The surface this antibody Fv covers is mostly helical, with hydrophobic side chains set among polar and charged ones, and it extends over nearby loops to the end of the chain. It belongs to our target, an AraC-type DNA-binding protein from Chitinophagaceae.

Target sequence: MDRVFQFTIDNFRDPISLPQVAEIACMSVPAFCNYFKRSTKKTYIDFLNEIRIGCACNLLLETQQTVLDICYESGYNTMANFHKQFLKVKGRTPLQYRKAFE

Starting design: VH: EVQLVESGGGLVQPGRSLRLSCAASGFDFSKKIMHWARQVPGKGLEWVSGIGTKGGSAEYADSVKGRFAMSRDNAKNSLYLEMNSLRTEDTALYYCAKHSGGYGKFDFGVLDVWGQGTTVTVSS VL: DIQMTQSPSSLSASVGDRVTITCRASQSIQIFLSWYQQKPGKAPKLLINSAAFLHSGVPPWFSGSGSGTDFTLTISSLQPEDFATYYCQQTNGESFTFGQGTKVEIK

Here is the predicted structure of the unmutated complex.
Amino acid sequence: MDRVFQFTIDNFRDPISLPQVAEIACMSVPAFCNYFKRSTKKTYIDFLNEIRIGCACNLLLETQQTVLDICYESGYNTMANFHKQFLKVKGRTPLQYRKAFE
Amino acid sequence: EVQLVESGGGLVQPGRSLRLSCAASGFDFSKKIMHWARQVPGKGLEWVSGIGTKGGSAEYADSVKGRFAMSRDNAKNSLYLEMNSLRTEDTALYYCAKHSGGYGKFDFGVLDVWGQGTTVTVSS
Amino acid sequence: DIQMTQSPSSLSASVGDRVTITCRASQSIQIFLSWYQQKPGKAPKLLINSAAFLHSGVPPWFSGSGSGTDFTLTISSLQPEDFATYYCQQTNGESFTFGQGTKVEIK
């Protein structure tokens, strides 16, 4: 588990696949998915999005980068998916989040 | 290296006001979100408030909302807490704390450096 | 404000014991939970960021786990310097509420 978390922190800005992470854990993909959900109570993909949105929040609060730049720096390829995941995780838009602590 | 030093605590009667200060050094204060927390003697920690890097907005715990006002002066590297309508339950050791983070860093709203605190006693 | 409930409120343990402290949020806070250690007369010190990630300089016998509403701090082999009070804190919302604390005492 610690190797999976460390790999995710080091690489979340880039594409990450389940086979990659399963290999880091020395498991098959089905075994990894079951193990990860049992241990964390969420899917790896949901965990990855929480890491990415956490990074986006930090950038929104502590820099003046545009929302578009933050989207790409957090590991998202489209603004639509970024906004969707940001709303799911934080319950507000990236701009609303920034303005709450400006 | 990073240092936070609180001051302005004291003994006051209920209903009165106090202003706390926090002097910051060893980091770029103007780029960091800052917080106040407090601790009743012999009890747990309570988050009080947080303020954005420009001082344009602040958030407050429900227990102090409407009575406390947080502000900052980035030119003086100083953080303030103006405490009005004080109650006996506001008696505590008050800490200022630095929000962790940097550009692209993996730090999510943690308080990585704390001052030593300043004591406020509200008693008749 | 999101309520954070720690369990137990206190415990007695011996050097070398495995210690487990739990923290429960009143609603999902995803991974946005931190752990702090506080010794008498001292300011709190950050131990764990984002549920599981050790802060710089924190000994390797500390670990954190959990997500959503249920979180655990584990001290795999309690050392003499680890007798302290431990607090969890959520940072998911706009308020940053603490748990009530868990005091770890020498048996």

Nobody has measured binding here; every structure and outcome is a computed prediction. Numbering runs sequentially along each chain rather than by an antibody scheme. Binder residues are marked heavy or light, and all others are the target's.

At the start, the heavy chain reaches Leu61, Glu62 and the C-terminal Ala100 to Glu102. The light chain lies against Phe5, Phe47, Glu50 and Val89, and the two meet around Ile9, Ile51 and Gly54. Each variant is compared with the best design so far.

Q: Would heavy Gly104→Ser make a stronger or a weaker candidate for binding?

A: Neither; the prediction is equivalent. This CDR-H3 glycine only grazes Arg13, and serine's hydroxyl finds no steady partner. Light Phe32 loses its contact with Gly54, at no evident cost. We keep the starting design.

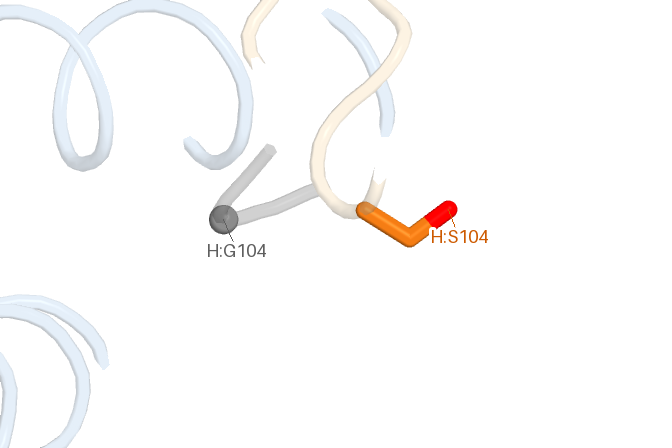
Heavy Gly104→Ser, with the old binder laid onto the new pose, old side chain gray and new orange; target residues, blue in these close-ups, are too distant to appear. Throughout, dashed lines are the polar contacts of just the one model drawn; the text counts only contacts that most of the models share.

Q: Could heavy Phe108→Met with light Phe32→Thr give a tighter hold on the target?

A: No, the predicted hold is looser, and we keep neither. Heavy Phe108 rests on Ile51, Gly54 and Cys55, and light Phe32 on Gly54, Val89 and Lys90. The variant has no reliable pose. Glycine leaves room for a flat ring against a helix, so losing both rings may uncover that patch.

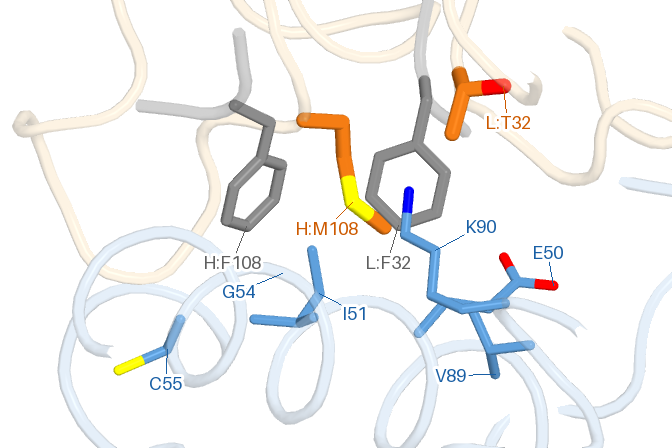
Heavy Phe108→Met and light Phe32→Thr, with Glu50, Ile51, Gly54, Cys55, Val89 and Lys90.

Q: With heavy Ser100→Ile, Gly101→Ala and Tyr103→Leu, is binding tightened or loosened?

A: Loosened, by the look of the prediction, so all are dropped. Originally heavy Ser100 brushes Glu62, heavy Gly101 brushes Asn58 and Glu62, and heavy Tyr103 lies against Thr63. Greasier side chains may suit this polar stretch poorly, but the new pose is too uncertain to tell.

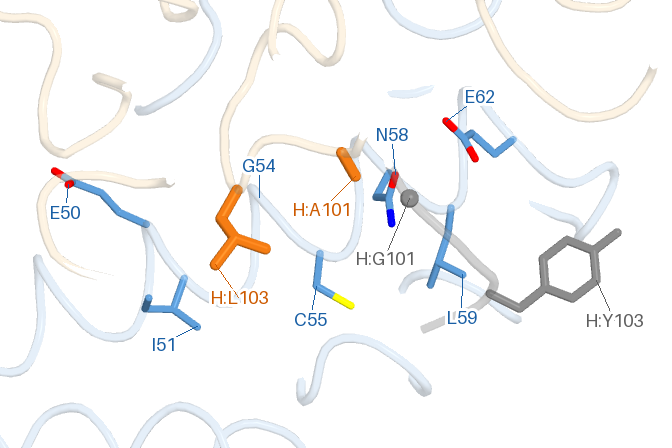
Heavy Tyr103→Leu and Gly101→Ala, laid onto the earlier pose, with target residues including Asn58, Leu59 and Glu62.

Q: True or false: heavy Ser57→Leu and Phe106→Tyr, with light Asn92→Phe, strengthen binding?

A: False; predicted binding gets far weaker, and the starting design stands. Heavy Ser57 hydrogen-bonds to the backbone of Ala100 and Glu102, heavy Phe106 covers Ile9 and Ile51, and light Asn92 skims Val89 and Lys90. With three sites altered and no trustworthy pose afterward, we cannot single out a cause.

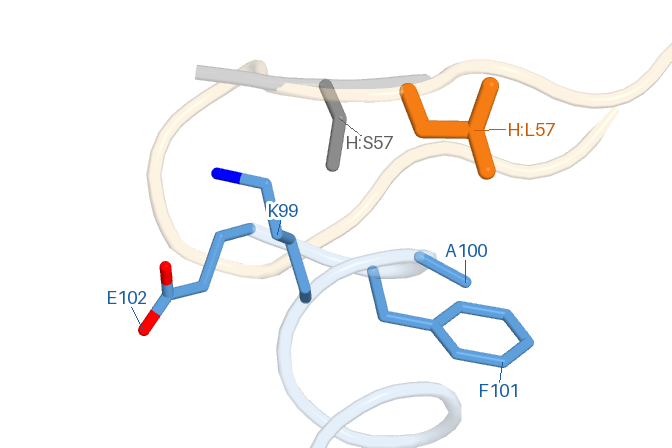
Heavy Ser57→Leu, with Lys99, Ala100, Phe101 and Glu102.

Q: What do heavy Gly50→Ser and Ser100→Arg do to predicted binding?

A: Nothing. Heavy position 50 has no steady contact either way. Arginine could pair with Glu62, yet it only brushes that residue and Asn58. Light Phe32 again leaves Gly54. Neither substitution is kept.

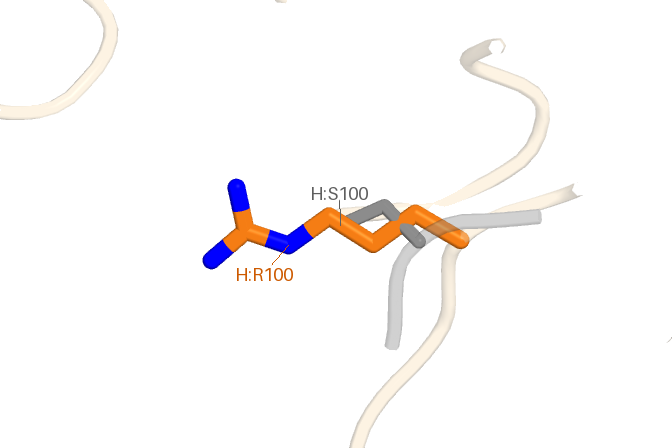
Heavy Ser100→Arg, with no target residue near enough to draw.

Q: Any binding penalty from heavy Tyr103→Arg with Gly109→Leu?

A: None; a bonus is predicted, and this becomes the best design so far. Where tyrosine lay against Thr63, arginine stretches along Leu59 and Gln65 and forms a salt bridge with Glu73. Leucine covers Leu61, where glycine made no steady contact. Heavy Ile33 and Thr53 also settle against Glu62, the former adding a backbone hydrogen bond. Either the charge pairing or the hydrophobic contact could explain the gain.

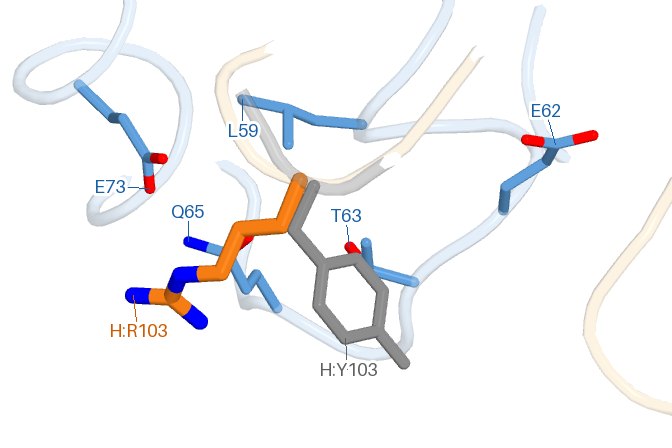
Heavy Tyr103→Arg, with Leu59, Glu62, Thr63, Gln65 and Glu73.

Q: Would heavy Gly52→Met, with light Gln30→Asn and Phe53→Met, make a stronger or a weaker candidate?

A: Weaker in the prediction, so we drop them. Light Phe53 spans Phe5, Ile9, Phe47 and Ile51, whereas its replacement reaches only Ile9. Light position 30 stays on Glu50. Heavy Met52 presses on Phe101, which glycine only grazed, but heavy Gly56 and Ser57 lose their backbone pairing with Glu102, and heavy His99 its hydrogen bond to Glu62. Uncovering the hydrophobic cluster is one plausible cost.

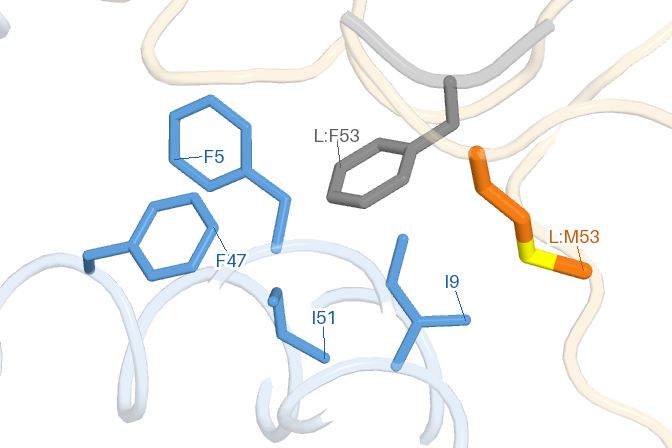
Light Phe53→Met, with Phe5, Ile9, Phe47 and Ile51.

Q: Could light Ala52→Val give a tighter hold?

A: Yes, a tighter hold is predicted, and valine is carried forward. Both side chains sit against Phe5, so the partner is unchanged. Valine's extra methyl groups probably fit more snugly against the ring.

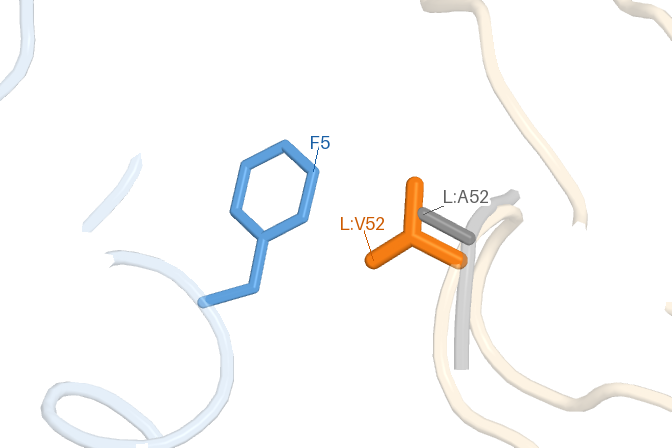
Light Ala52→Val, with Phe5.

Q: With heavy Ser57→Lys, is binding tightened or loosened?

A: Seemingly neither, as modelled, so serine stays. Lysine gives up serine's hydrogen bonds to Ala100 and Glu102 and instead lies along Phe101 and Glu102. Heavy Gly56 loses its bond to Glu102, while heavy Arg103 gains one to Gln65. The gains and losses appear to cancel.

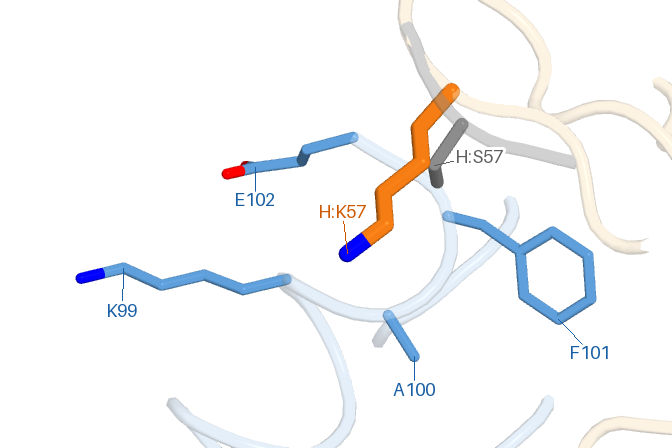
Heavy Ser57→Lys, with Lys99, Ala100, Phe101 and Glu102.

Q: True or false: heavy Gly101→Arg strengthens binding?

A: False; predicted binding weakens, and we keep glycine. Glycine lightly touches Asn58 and Glu62, while arginine merely grazes Glu62 and forms no salt bridge. The contacts explain little, though so large a side chain may disturb the loop.

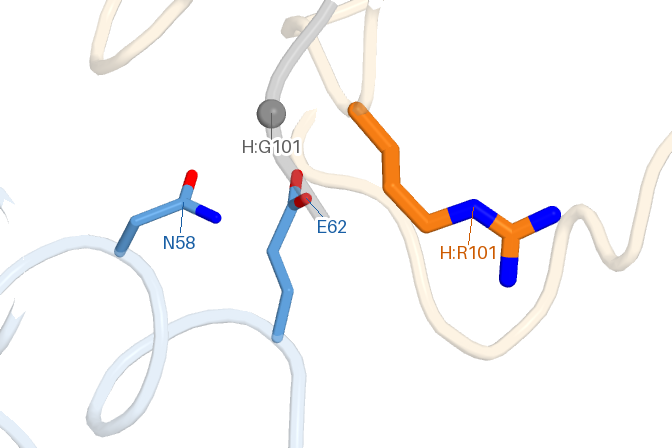
Heavy Gly101→Arg, with Asn58 and Glu62.

Q: What do heavy Lys54→Ser, Ser57→Lys and Gly101→Ser do to predicted binding?

A: Improvement. All three are carried forward. Heavy position 54 gives up faint contact with Gln64 and Glu102, heavy Lys57 again lies along Phe101 and Glu102, and heavy Ser101 brushes Asn58 and Glu62 as glycine did.

Nearby, heavy Ser100 and Leu109 gain backbone hydrogen bonds to Asn58, and the leucine meets Cys57, although heavy Gly56 and His99 lose their bonds to Glu102 and Glu62. CDR-H3 may be better seated. Since the lysine alone was neutral, the gain seems to need one or both new serines.

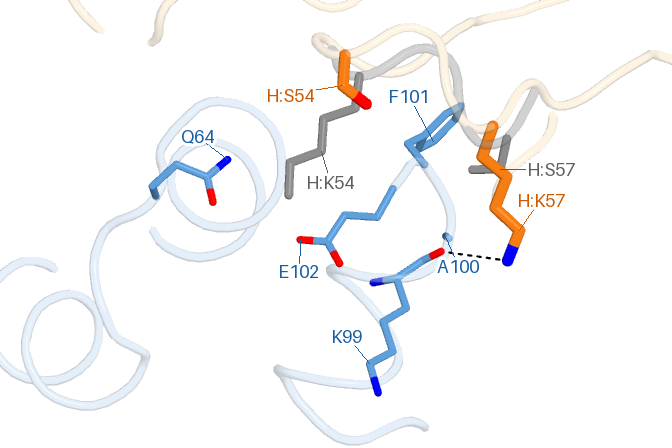
Heavy Ser57→Lys and Lys54→Ser, with Gln64 and Lys99 through Glu102.

Q: Any binding penalty from heavy Ile51→Ser with Lys57→Trp?

A: Yes, a penalty is predicted, and both are dropped. Tryptophan keeps lysine's contacts with Phe101 and Glu102 and adds a backbone hydrogen bond to Glu102. However, heavy position 51 loses its faint touch on Phe101, and heavy Glu59 leaves that ring too. Removing isoleucine might also loosen the support beneath CDR-H2.

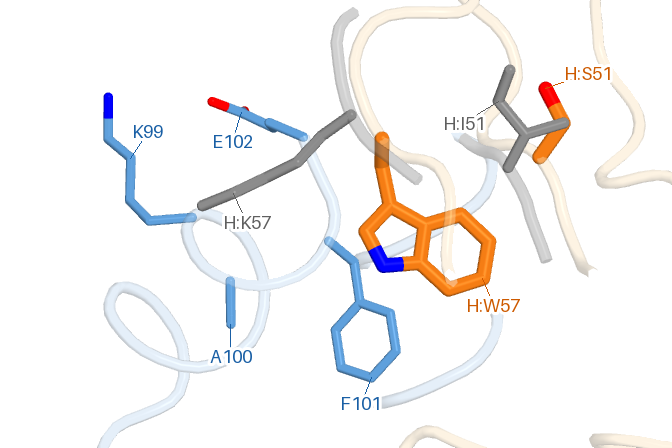
Heavy Lys57→Trp and Ile51→Ser, with Lys99, Ala100, Phe101 and Glu102.

Q: Would light Gln30→Lys with Glu94→Leu make a stronger or a weaker candidate?

A: Stronger in the prediction, and we adopt both. Lysine keeps glutamine's contact with Glu50, a complementary charge, and also reaches Val89. Glutamate had a salt bridge with Arg92 and touched Ala100; leucine gives up the bridge and nestles against Tyr97, Ala100 and Phe101. Covering these hydrophobic residues may be worth more than the ion pair, though the lysine could share the credit.

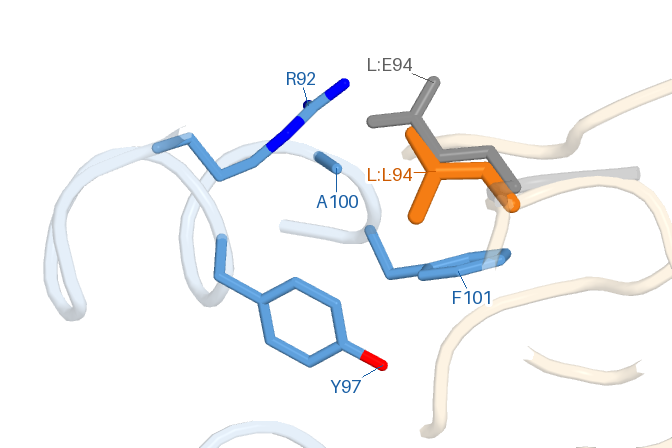
Light Glu94→Leu, with Arg92, Tyr97, Ala100 and Phe101.

Q: Could heavy His99→Phe, Phe106→His and Asp107→Ser give a tighter hold?

A: Yes, the modelled hold is tighter, and this is now the best design so far. Heavy His99 hydrogen-bonded to Asn58 and touched Glu62; phenylalanine forgoes the bond but lies across Asn58, Leu61 and Glu62. Heavy position 106 stays on Ile9, and heavy Ser107 brushes Asn58 where aspartate had no steady partner. Light Phe32 leaves Lys90, and light Leu94 leaves Tyr97. Broader packing near Leu61 is a plausible reason, but it is not isolated.

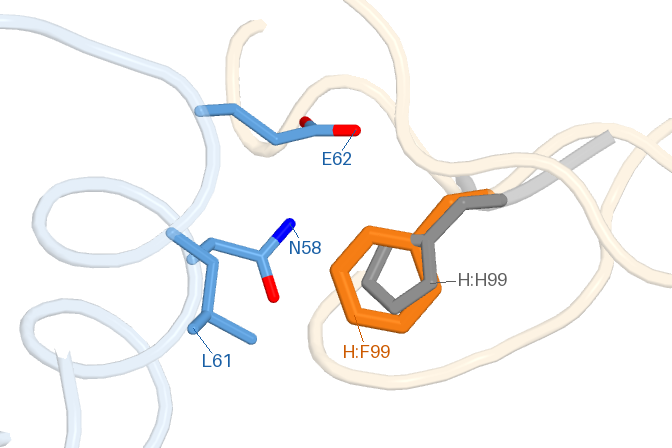
Heavy His99→Phe, with Asn58, Leu61 and Glu62.

Q: With heavy Ser100→Gly and Phe108→Gln, plus light Leu94→Asn, is binding tightened or loosened?

A: Loosened, going by the prediction, so none is kept. Heavy position 100 loses its backbone bond to Asn58, and heavy Phe99 leaves that residue too. Glutamine stays on Gly54 and Cys55 and hydrogen-bonds to the latter's backbone, but lacks the ring's contact with Phe12. Asparagine only skims Arg92 and leucine's former partners, Ala100 and Phe101. Light Phe32 regains Lys90, yet polar amides seem poor replacements for hydrophobic cover.

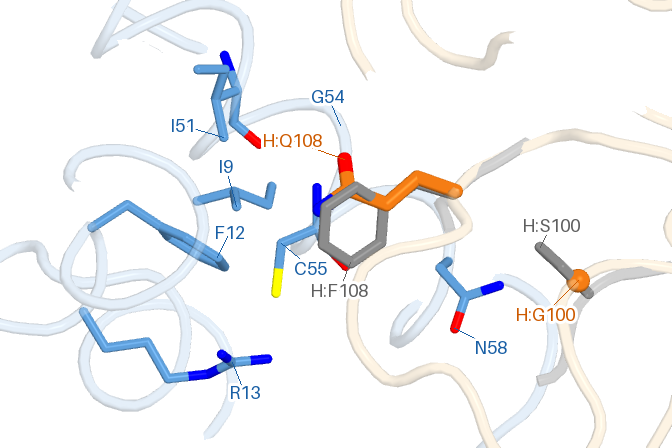
Heavy Phe108→Gln and Ser100→Gly, with target residues including Phe12, Gly54, Cys55 and Asn58.

Q: True or false: heavy Asp28→Thr with Gly104→Val strengthens binding?

A: False; predicted binding is essentially unchanged, and neither is adopted. These positions make no steady target contact before or after, so the new side chains apparently have nothing to act on.

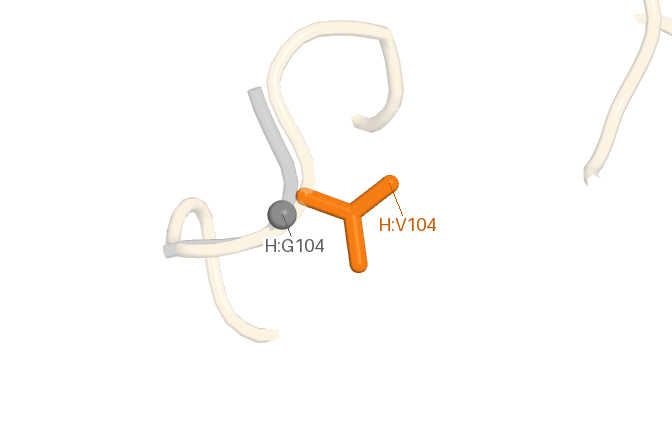
Heavy Gly104→Val, with no target residue near enough to draw.

Q: What do heavy Leu111→Met and light His55→Tyr do to predicted binding?

A: Nothing. Both lie in CDRs, yet neither old nor new side chains engage the target steadily. We leave these out too.

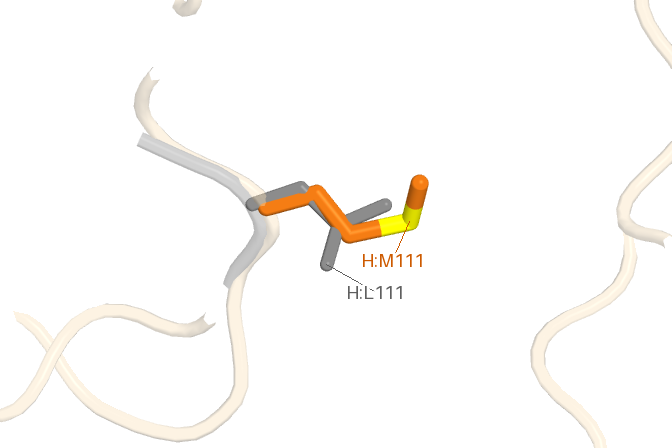
Heavy Leu111→Met, with no target residue near enough to draw.

The best design overall is therefore the one that added heavy Phe99, His106 and Ser107 to the substitutions already kept. Its predicted binding is far better than the start's, and its modelled interface is confident.

Final design: VH: EVQLVESGGGLVQPGRSLRLSCAASGFDFSKKIMHWARQVPGKGLEWVSGIGTSGGKAEYADSVKGRFAMSRDNAKNSLYLEMNSLRTEDTALYYCAKFSSGRGKHSFLVLDVWGQGTTVTVSS VL: DIQMTQSPSSLSASVGDRVTITCRASQSIKIFLSWYQQKPGKAPKLLINSAVFLHSGVPPWFSGSGSGTDFTLTISSLQPEDFATYYCQQTNGLSFTFGQGTKVEIK

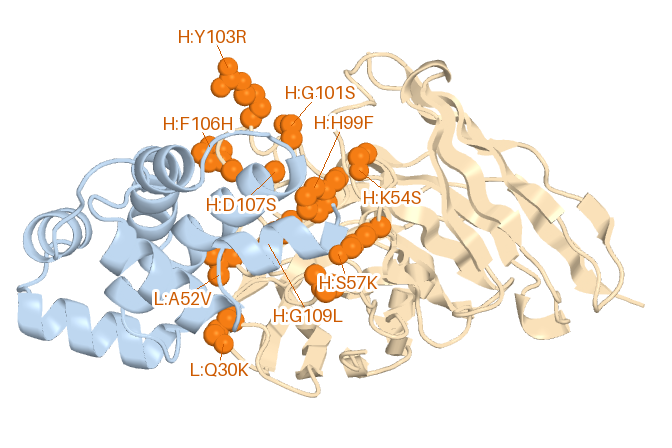
The final complex, target pale blue and binder pale orange, with side chains that differ from the start as orange spheres.

So what does this target want? The predictions favor hydrophobic cover on the patch formed by Phe5, Ile9, Phe47 and Ile51, with valine at light 52, the only gain traced to a single substitution, and an aromatic ring at light 53. They favor rings at heavy 108 and light 32 around Gly54, phenylalanine at heavy 99 over Leu61, and leucines at heavy 109 against Cys57 and light 94 against Ala100 and Phe101.

Polar contacts frame these patches. Heavy Lys32 pairs with Glu62, heavy Ser100 and Leu109 offer backbone hydrogen bonds to Asn58, and light Lys30 and Ile31 meet Glu50. Heavy Lys57 lies along the C-terminal tail, where the final model shows it bonding to the backbone of Lys99 and Glu102. Heavy Arg103 arrived with a predicted gain, but its salt bridge is not among the final contacts, so its role is less certain.

The predictions argue against bulk at heavy 101, where serine is tolerated and arginine is not. They also caution against replacing the rings at heavy 108, light 32 and light 53, or making light 94 polar, although those changes were only tried in groups. Positions with no steady partner, such as heavy 28, 104 and 111, offer little.